Antibody mutations against an OmpR/PhoB-type domain

The surface this antibody Fv covers is mostly helical, with acidic side chains set among histidines and arginines, and it runs into a hydrophobic patch bordered by strands and a loop. It belongs to an OmpR/PhoB-type domain-containing protein from Phytohabitans, of which the sequence here may be a single domain.

Target sequence: MLRWLDREVELTRLEHDFLHRLLDAPGQVLTYERLHLEVWGNQHLGRGSDIHSVVRRVRRKLAEVQAAATIHAVRGVGFRLTAA

Starting Fv: VH: QVQLTESGPGLVAPSQSLSITCTVSGFSLTNYNVHWVRQPPGKGLEWLVVIWAFGQIAYNSALKSRLSISKDNSKSQVFLKMNSLQTDDTAMYYCARRDAMDYWGQGTTLTVSS VL: DIELTQSPATLSVTPGDSVSLSCRASQSVSRLLHWYQQKSHESPRLLIKYVSTLESGIPSRFSGSGSGTDFTLSINSVETEDFGMYFCQQSYDMPLTFGGGTKLEIK

Co-folded model of the target and the binder:
């Protein structure tokens, strides 16, 4: 469950873990390698579980709750979360 | 050189309020979550509250009615208040950075005694 | 609240022994499980975050494993500076909770 002010949306396990990892290091770039280790446990978890698919769904869900946070891709490196 | 430093009153009588301040340096409060955690003498660790980098707050539900937290990002300070103190609130009080708490202050002792 | 149960409560060893400390969660915490060391009269020190990521400055003799509900901190060849308390902590759900600790002491 993602809750922002008085709005909420359900997250899958990967979406929850991915977002939490970014929220634990706001503004810092987390590399693909770091995210795969810490969120995926270096496991391939089936269809729709790749990092870009997860990022797309989390971005949509952040927009649904009108979160004041944005996930930025850092080309060739990874992702970071900032305040809107 | 990341540093967190707690400051508080040391000794407080029962039923009074605790106010403690966590002063941080080497990082911005707009970029890191800050937690308060306490440890009674000879006992384990109890999480109290977090204030997130983005300003959201979550309290330990067991203590929520007695706790309030705020911060001043420009002063690099986080403020914790706890009301209606009892003797079992005697503990070391820590502030710590991140949910995987990578830096802790040295702690400030609170003794609640008449 | 998610309860974390650590075992054993006390572990007495000789320097050079290898040991494993257990942390069990009352429900899944996924990979949001972290380990701390606390020596007498000191603040806790983060050792391992997200199950298996070694914190900067922590010796490689420390390692972590597990997922879901069962987690292990391992110390390969214990050194004299390793004696103290060890706590696990989950950050999966509020309130954040700590285990009761395992005391590692000299035999």
């Amino acid at each position: 469950m993602l809750r922002w002010l008085d709005r909420e949306v359900e997250l899958t396990r990967l979406e929850h873990d991915f977002l939490h990892r970014l929220l634990d290091a706001p503004g810092q770039v987390l590399t693909y390698e770091r995210l795969h280790l810490e969120v995926w446990g270096n496991q391939h978890l089936g269809r729709g579980s790749d990092i870009h698919s997860v990022v797309r769904r989390v971005r949509r869900k952040l927009a649904e709750v009108q979160a004041a946070a944005t996930i930025h891709a850092v080309r060739g490196v990874g992702f970071r979360l900032t305040a809107a | 050189q990341v540093q967190l430093t707690e400051s508080g009153p040391g000794l407080v009588a029962p039923s009074q309020s605790l106010s403690i301040t966590c002063t941080v340096s080497g990082f911005s409060l707009t970029n890191y979550n800050v937690h308060w955690v306490r440890q009674p003498p000879g006992k384990g660790l109890e999480w109290l509250v977090v204030i997130w980098a983005f300003g959201q707050i979550a309290y330990n539900s067991a203590l929520k009615s007695r706790l309030s937290i705020s911060k001043d990002n420009s002063k690099s300070q986080v403020f914790l208040k706890m009301n209606s103190l009892q003797t079992d609130d005697t503990a070391m009080y820590y502030c710590a950075r991140r949910d995987a708490m990578d830096y802790w202050g040295q702690g400030t002792t609170l003794t609640v005694s008449s | 609240d998610i309860e974390l149960t650590q075992s054993p409560a006390t572990l007495s060893v000789t320097p050079g022994d290898s040991v494993s400390l257990s942390c069990r969660a009352s429900q899944s915490v996924s990979r949001l499980l972290h380990w701390y060391q606390q020596k007498s009269h000191e603040s806790p020190r983060l050792l391992i975050k997200y199950v298996s990521t070694l914190e900067s400055g922590i010796p490689s003799r420390f390692s972590g494993s597990g997922s879901g509900t069962d987690f292990t901190l391992s110390i390969n060849s214990v050194e004299t500076e390793d004696f103290g308390m060890y706590f696990c902590q989950q950050s999966y759900d509020m309130p954040l909770t700590f285990g009761g600790g395992t005391k590692l002491e000299i035999k």

Antibody residues are marked HC (heavy chain) or LC (light chain) and numbered sequentially along each chain; unmarked residues are the target's. At the start, LC loops lie across H16, D17, H20, R21 and E38, HC CDR3 meets D24, and HC CDR2 covers the patch around L23, P26 and L81. Each candidate is made from the best design so far, the baseline, and compared with it. All structures and changes in binding come from computation, not from measurement.

1. The candidate combines HC W52M, LC R31S and LC T53L. In the baseline, HC W52 rests against L23, LC R31 hydrogen-bonds to the E38 backbone and touches G41, and LC T53 hydrogen-bonds to E38. Predicted binding is greatly reduced, and the Fv cannot be placed reliably on the target. Removing both hydrogen-bond partners of E38 along with an aromatic contact may be too much, though no one mutation can be blamed.

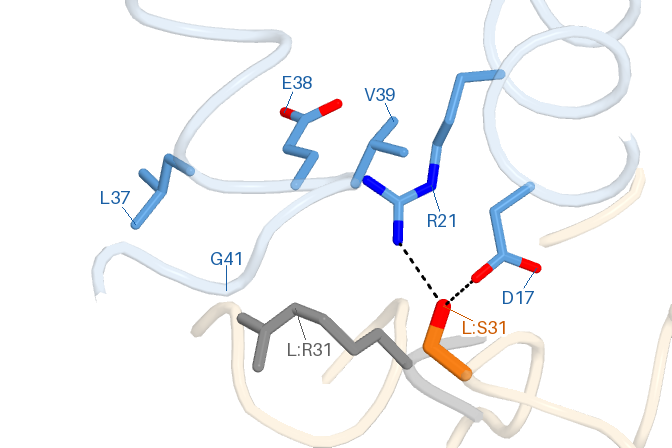
LC R31S near target L37, E38 and G41, with the old side chain gray, the new one orange and target residues blue. Each close-up shows one of several predicted models, with close polar atoms joined by dashes; only those that persist from model to model count as bonds in the text.

2. Here the mutations are HC R98G, LC R31Y and LC S52H. HC R98 forms a salt bridge with D24 and bonds to its backbone, LC R31 bonds to the E38 backbone, and LC S52 only grazes L37. The candidate scores far below the baseline, with no dependable binding orientation. Losing two arginines that donate hydrogen bonds is a plausible cause.

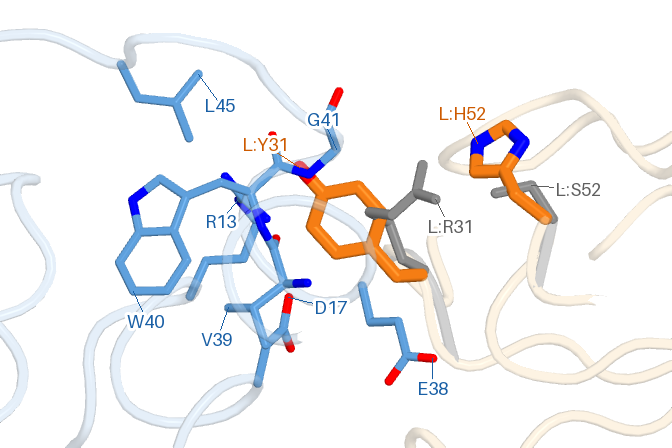
LC R31Y and LC S52H, overlaid on the baseline pose, near target E38, V39 and G41.

3. LC L32I replaces a leucine lying against D17 and H20 with its isomer. This is predicted to weaken binding. Isoleucine reaches the same residues, but LC R31 loses its bond to the E38 backbone and HC D99 no longer presses against H20. Branching next to the main chain may shift the loop enough to disturb its neighbours.

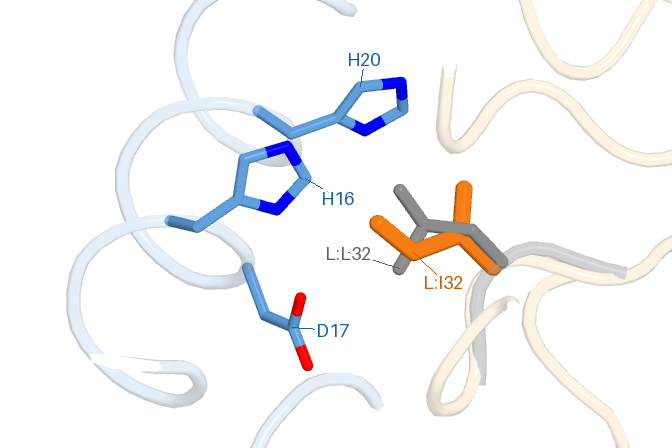
LC L32I beside target H16, D17 and H20.

4. HC Q56V alters a glutamine touching W4, while LC L32M changes the leucine over D17 and H20. The pair is expected to reduce affinity sharply. The modelled complex is too uncertain to show new contacts or to say whether the shorter valine or the more flexible methionine is responsible.

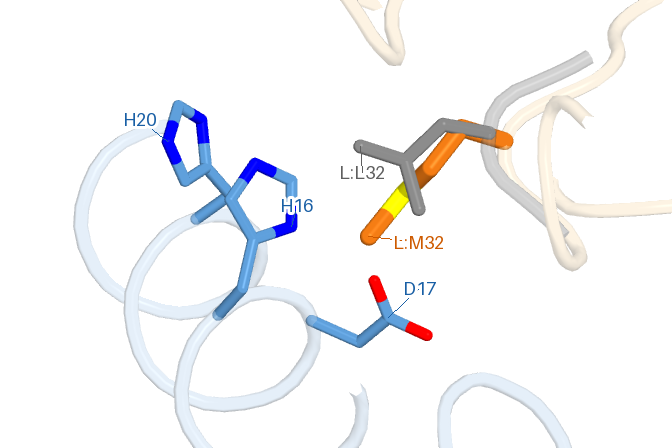
LC L32M with target H16, D17 and H20.

5. HC Q56L comes with LC S91Y. The glutamine contacts W4, and the serine hydrogen-bonds through its backbone to H20. This candidate is predicted to bind far more weakly, and its placement is unresolved. Tyrosine could in principle keep a backbone bond, so crowding by its ring is one possibility; loss of the polar glutamine is another.

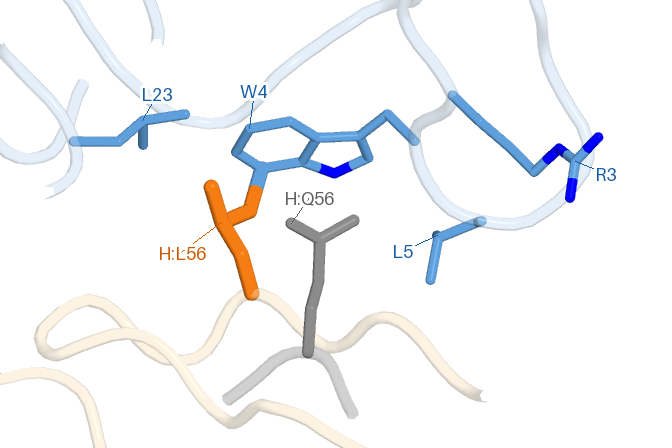
HC Q56L near target W4 and L23.

6. HC F54V, LC Y50Q and LC S91T are made together. HC F54 spreads over the hydrophobic patch, including W4, L23, P26 and L81; LC Y50 lies against R21 and E38 and bonds to D24; LC S91 bonds to H20. Predicted binding falls steeply, and no trustworthy arrangement emerges. Removing an aromatic ring from each chain probably costs substantial contact surface, but the effects cannot be separated.

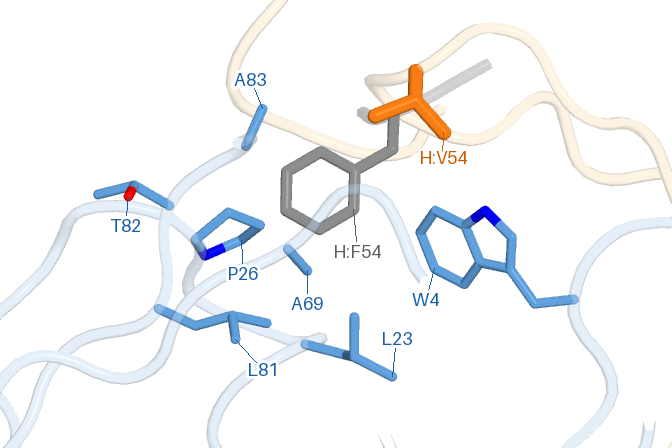
HC F54V, overlaid on the baseline pose, among target W4, L23, P26 and L81.

7. LC Y50W and LC T53S change the tyrosine that contacts R21, D24 and E38 and the threonine bonded to E38. They are predicted to strengthen binding, and both enter the baseline. Tryptophan gives up the D24 hydrogen bond but spans D17, R21, E38 and V39, while serine bonds to R34 as well as E38. Together these gains appear to outweigh the loss of the HC N33 bond to the L23 backbone and the HC A53 contact with P26. LC K49 also ceases to sit near the like-charged R21, which may help.

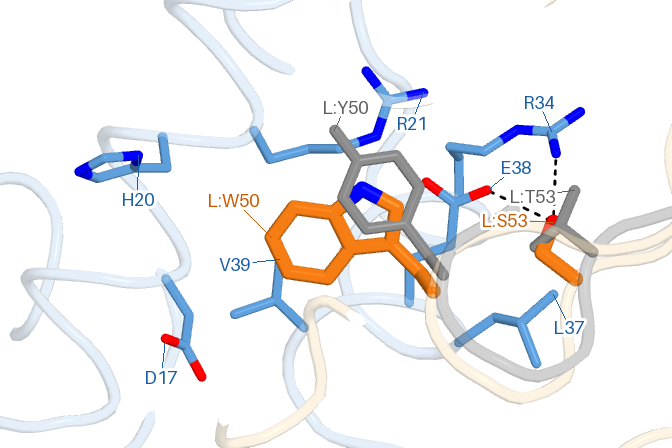
LC Y50W and LC T53S with target D17, R21, R34, E38 and V39.

8. LC Y92F removes the hydroxyl from a ring that leans on H16. The candidate scores below the baseline. Phenylalanine still meets H16, but LC L32 loses contact with H20. The hydroxyl may help position the LC loops, although it shows no direct bond to the target.

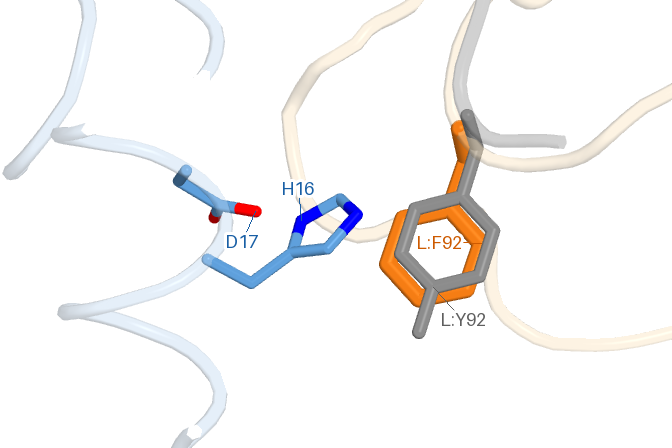
LC Y92F beside target H16 and D17.

9. HC N33P changes an asparagine that now only brushes L23 and D24. Predicted binding is much reduced. Proline sits against D24, and HC Y32 and HC F54 gain contacts with A25 and A69 respectively, so the contacts do not explain the result. The asparagine may support a loop shape that proline, rigid and lacking a backbone NH, cannot.

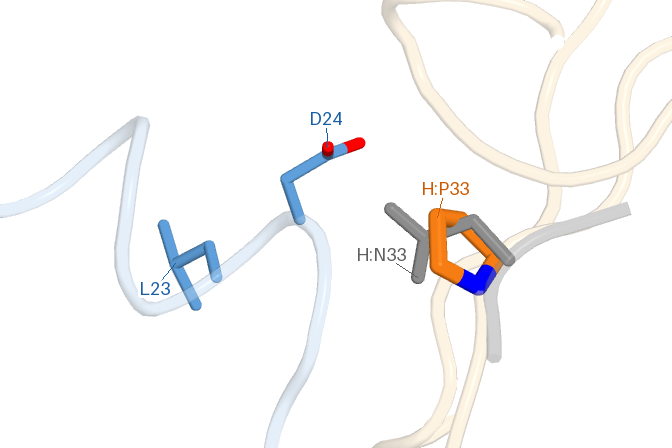
HC N33P next to target L23 and D24.

10. HC R98Y, HC D99E and HC A100S rework the loop facing D24. The arginine makes a salt bridge to that residue, the aspartate makes a backbone hydrogen bond despite their like charges, and the alanine scarcely reaches it. The set is predicted to weaken binding greatly. Tyrosine contacts D24 and A25, glutamate adds a bond to H20, serine stays marginal, and HC F54 leaves L23. A likely problem is that the loop loses its positive charge while keeping a negative one beside D24.

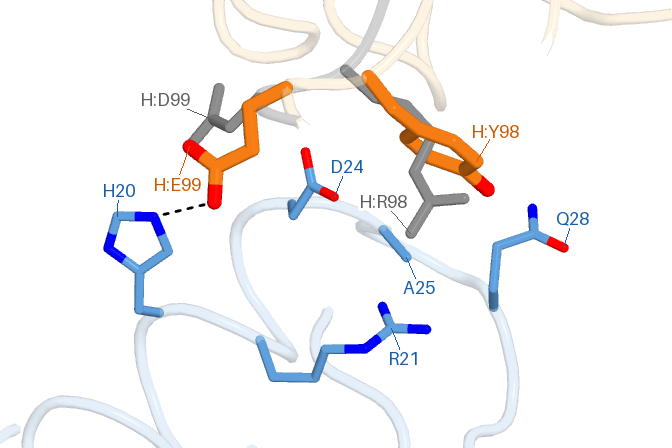
HC R98Y and HC D99E near target H20, D24 and A25.

11. HC A100V is paired with LC Y92F; the alanine skims D24 and the tyrosine contacts H16. The result scores far below the baseline. Valine remains peripheral, phenylalanine adds a backbone bond to H16, and HC N33 regains its bond to L23, none of which accounts for the drop. LC Y92F is already unfavorable alone, and valine may add strain within HC CDR3.

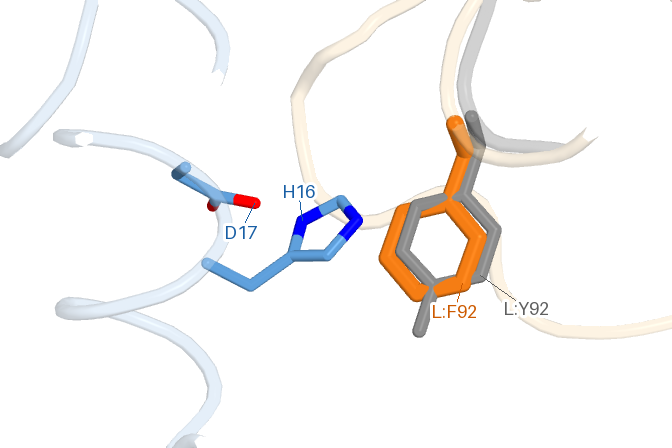
LC Y92F with target H16 and D17.

12. This candidate carries HC Y32H, HC F54Y and HC R98Y. The original residues respectively bond to Q28, cover the hydrophobic patch and pair with D24. It is predicted to bind much more weakly, with no well-defined complex. HC R98 has now been replaced in three poorly scoring candidates, which suggests it matters, although other mutations accompany it each time.

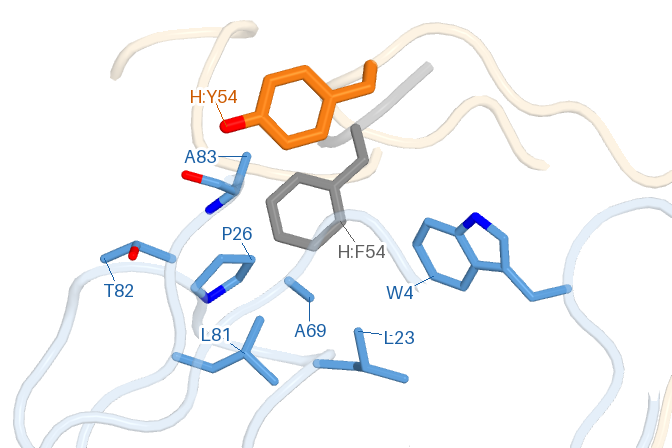
HC F54Y, overlaid on the baseline pose, among target L23, P26, L81 and A83.

13. HC S28P, HC D99N and HC M101I are introduced together. Only the aspartate has steady target contact, bonding through its backbone to D24 while holding a negative charge close by. Predicted binding is improved, and all three are carried forward. Asparagine keeps that bond, HC R98 gains one to the D24 backbone, and the HC A100 backbone also bonds to D24. Relief of charge repulsion with little change in shape is the natural reading, though proline and isoleucine, still without steady contact, could contribute through loop structure.

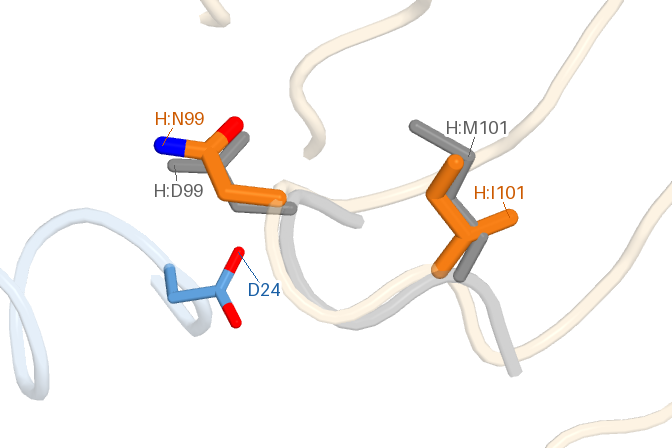
HC D99N and HC M101I with target D24.

14. LC P95R replaces a CDR3 proline that makes no persistent contact with the target. It is expected to enhance affinity and joins the baseline. Arginine makes no persistent contact either, so the interface offers no direct explanation. Altered loop flexibility or longer-range attraction to the acidic residues is conceivable.

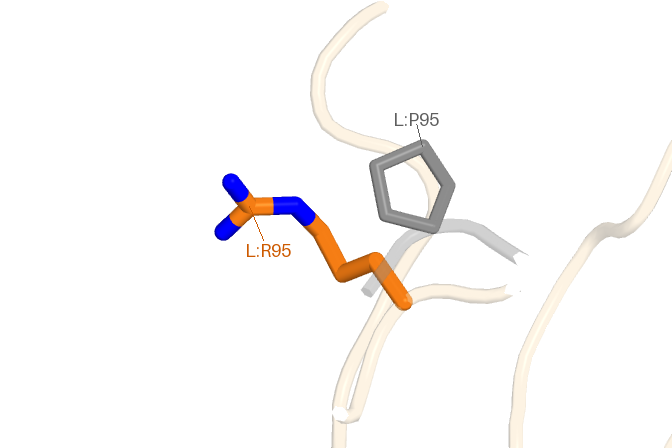
LC P95R, with no target residue near enough to be drawn.

15. HC N33L and LC S91A change residues in only glancing contact, the first with L23 and D24, the second with H20. The candidate scores far below the baseline. Both new side chains stay marginal, but HC R98 trades its bonds to Q28 and the D24 backbone for a salt bridge, and HC N99 loses its close fit against D24. The mutations may therefore act indirectly, by unsettling HC CDR3.

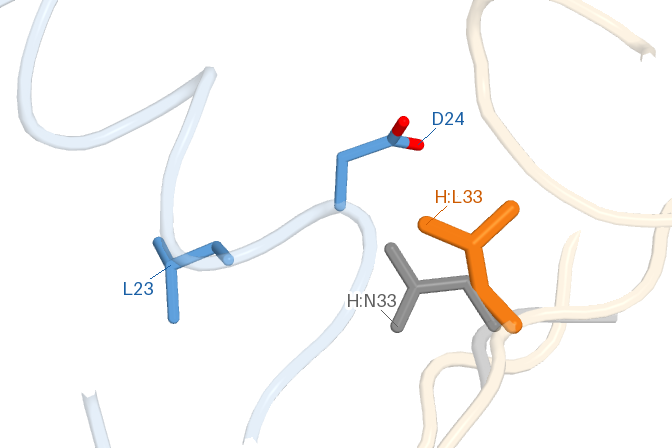
HC N33L beside target L23 and D24.

16. HC F54L puts a smaller hydrophobic side chain in place of the ring covering L23, P26, L81 and A83. Predicted binding is essentially unchanged, and the baseline keeps phenylalanine. Leucine retains only the A83 contact, suggesting that the ring's broad coverage contributes less than its appearance implies.

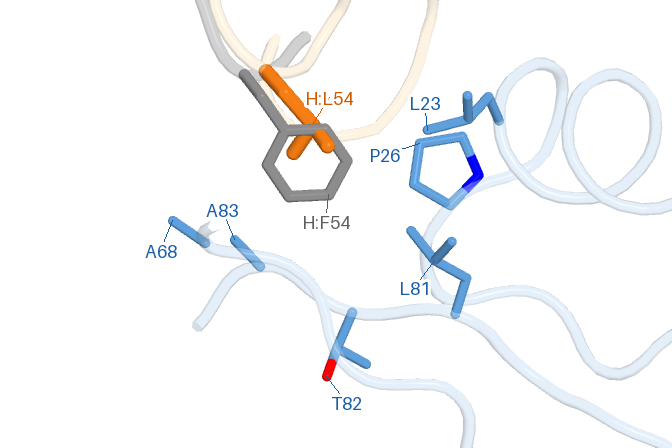
HC F54L among target L23, P26, L81 and A83.

17. HC N99Y replaces the asparagine that nestles against D24 and bonds to it through the backbone. A large loss of affinity is predicted. Tyrosine keeps the backbone bond but not the snug fit; HC R98 loses its bond to Q28, and HC F54 leaves L23. New contacts elsewhere, including an HC R98 salt bridge to D24, evidently do not compensate. The ring is probably too bulky here.

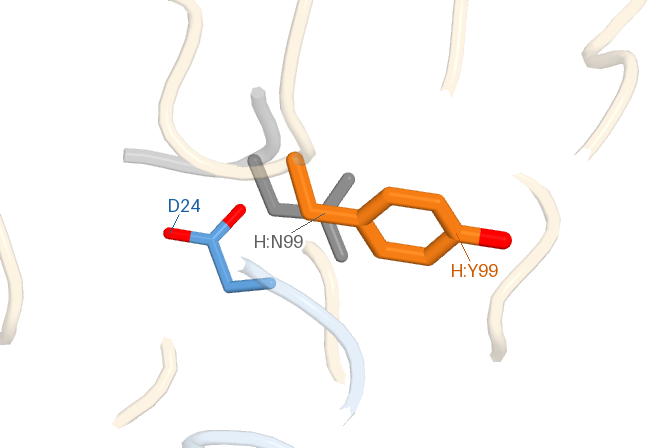
HC N99Y next to target D24.

18. LC L32Q puts an amide where leucine touches D17 and H20. The candidate scores about level with the baseline and is not adopted. Glutamine hydrogen-bonds to H16, D17 and H20, while LC W50 exchanges its V39 contact for H20. The new bonds may only repay the cost of stripping water from the amide.

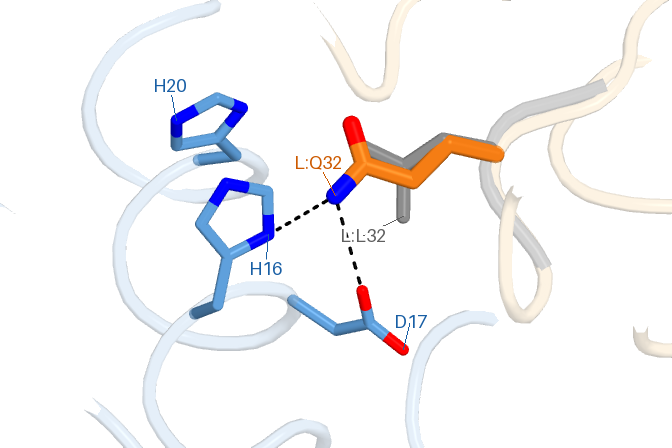
LC L32Q with target H16, D17 and H20.

The best design overall is candidate 14, which is predicted to bind far more tightly than the start. It carries HC S28P, HC D99N, HC M101I, LC Y50W, LC T53S and LC P95R.

Final Fv: VH: QVQLTESGPGLVAPSQSLSITCTVSGFPLTNYNVHWVRQPPGKGLEWLVVIWAFGQIAYNSALKSRLSISKDNSKSQVFLKMNSLQTDDTAMYYCARRNAIDYWGQGTTLTVSS VL: DIELTQSPATLSVTPGDSVSLSCRASQSVSRLLHWYQQKSHESPRLLIKWVSSLESGIPSRFSGSGSGTDFTLSINSVETEDFGMYFCQQSYDMRLTFGGGTKLEIK

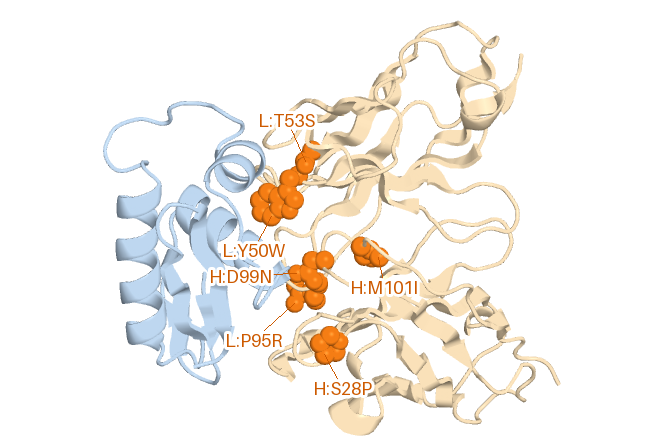
The whole final complex, with the target pale blue, the Fv pale orange and side chains that differ from the start as orange spheres.

The predictions favor a binder that surrounds D24 with hydrogen bonds and keeps negative charge away from it: arginine at HC 98, a compact neutral asparagine at HC 99 and a small alanine at HC 100. Across D17, R21, R34 and E38, they favor a broad tryptophan at LC 50 together with serine at LC 53, while LC R31 holds the target backbone and LC Y92 covers H16. Several of these preferences rest on grouped mutations. Arginine at LC 95 is favored on its own, for reasons the contacts do not reveal.

The hydrophobic patch, met by HC W52 and HC F54, accepts leucine at HC 54, and LC 32 accepts either leucine or glutamine. The predictions argue against a bulky ring at HC 99, proline at HC 33, isoleucine at LC 32 and loss of the LC Y92 hydroxyl, and, less directly, against replacing HC R98 or LC S91. Extra contacts alone are a poor guide to predicted affinity here, particularly when they disturb the fit around D24.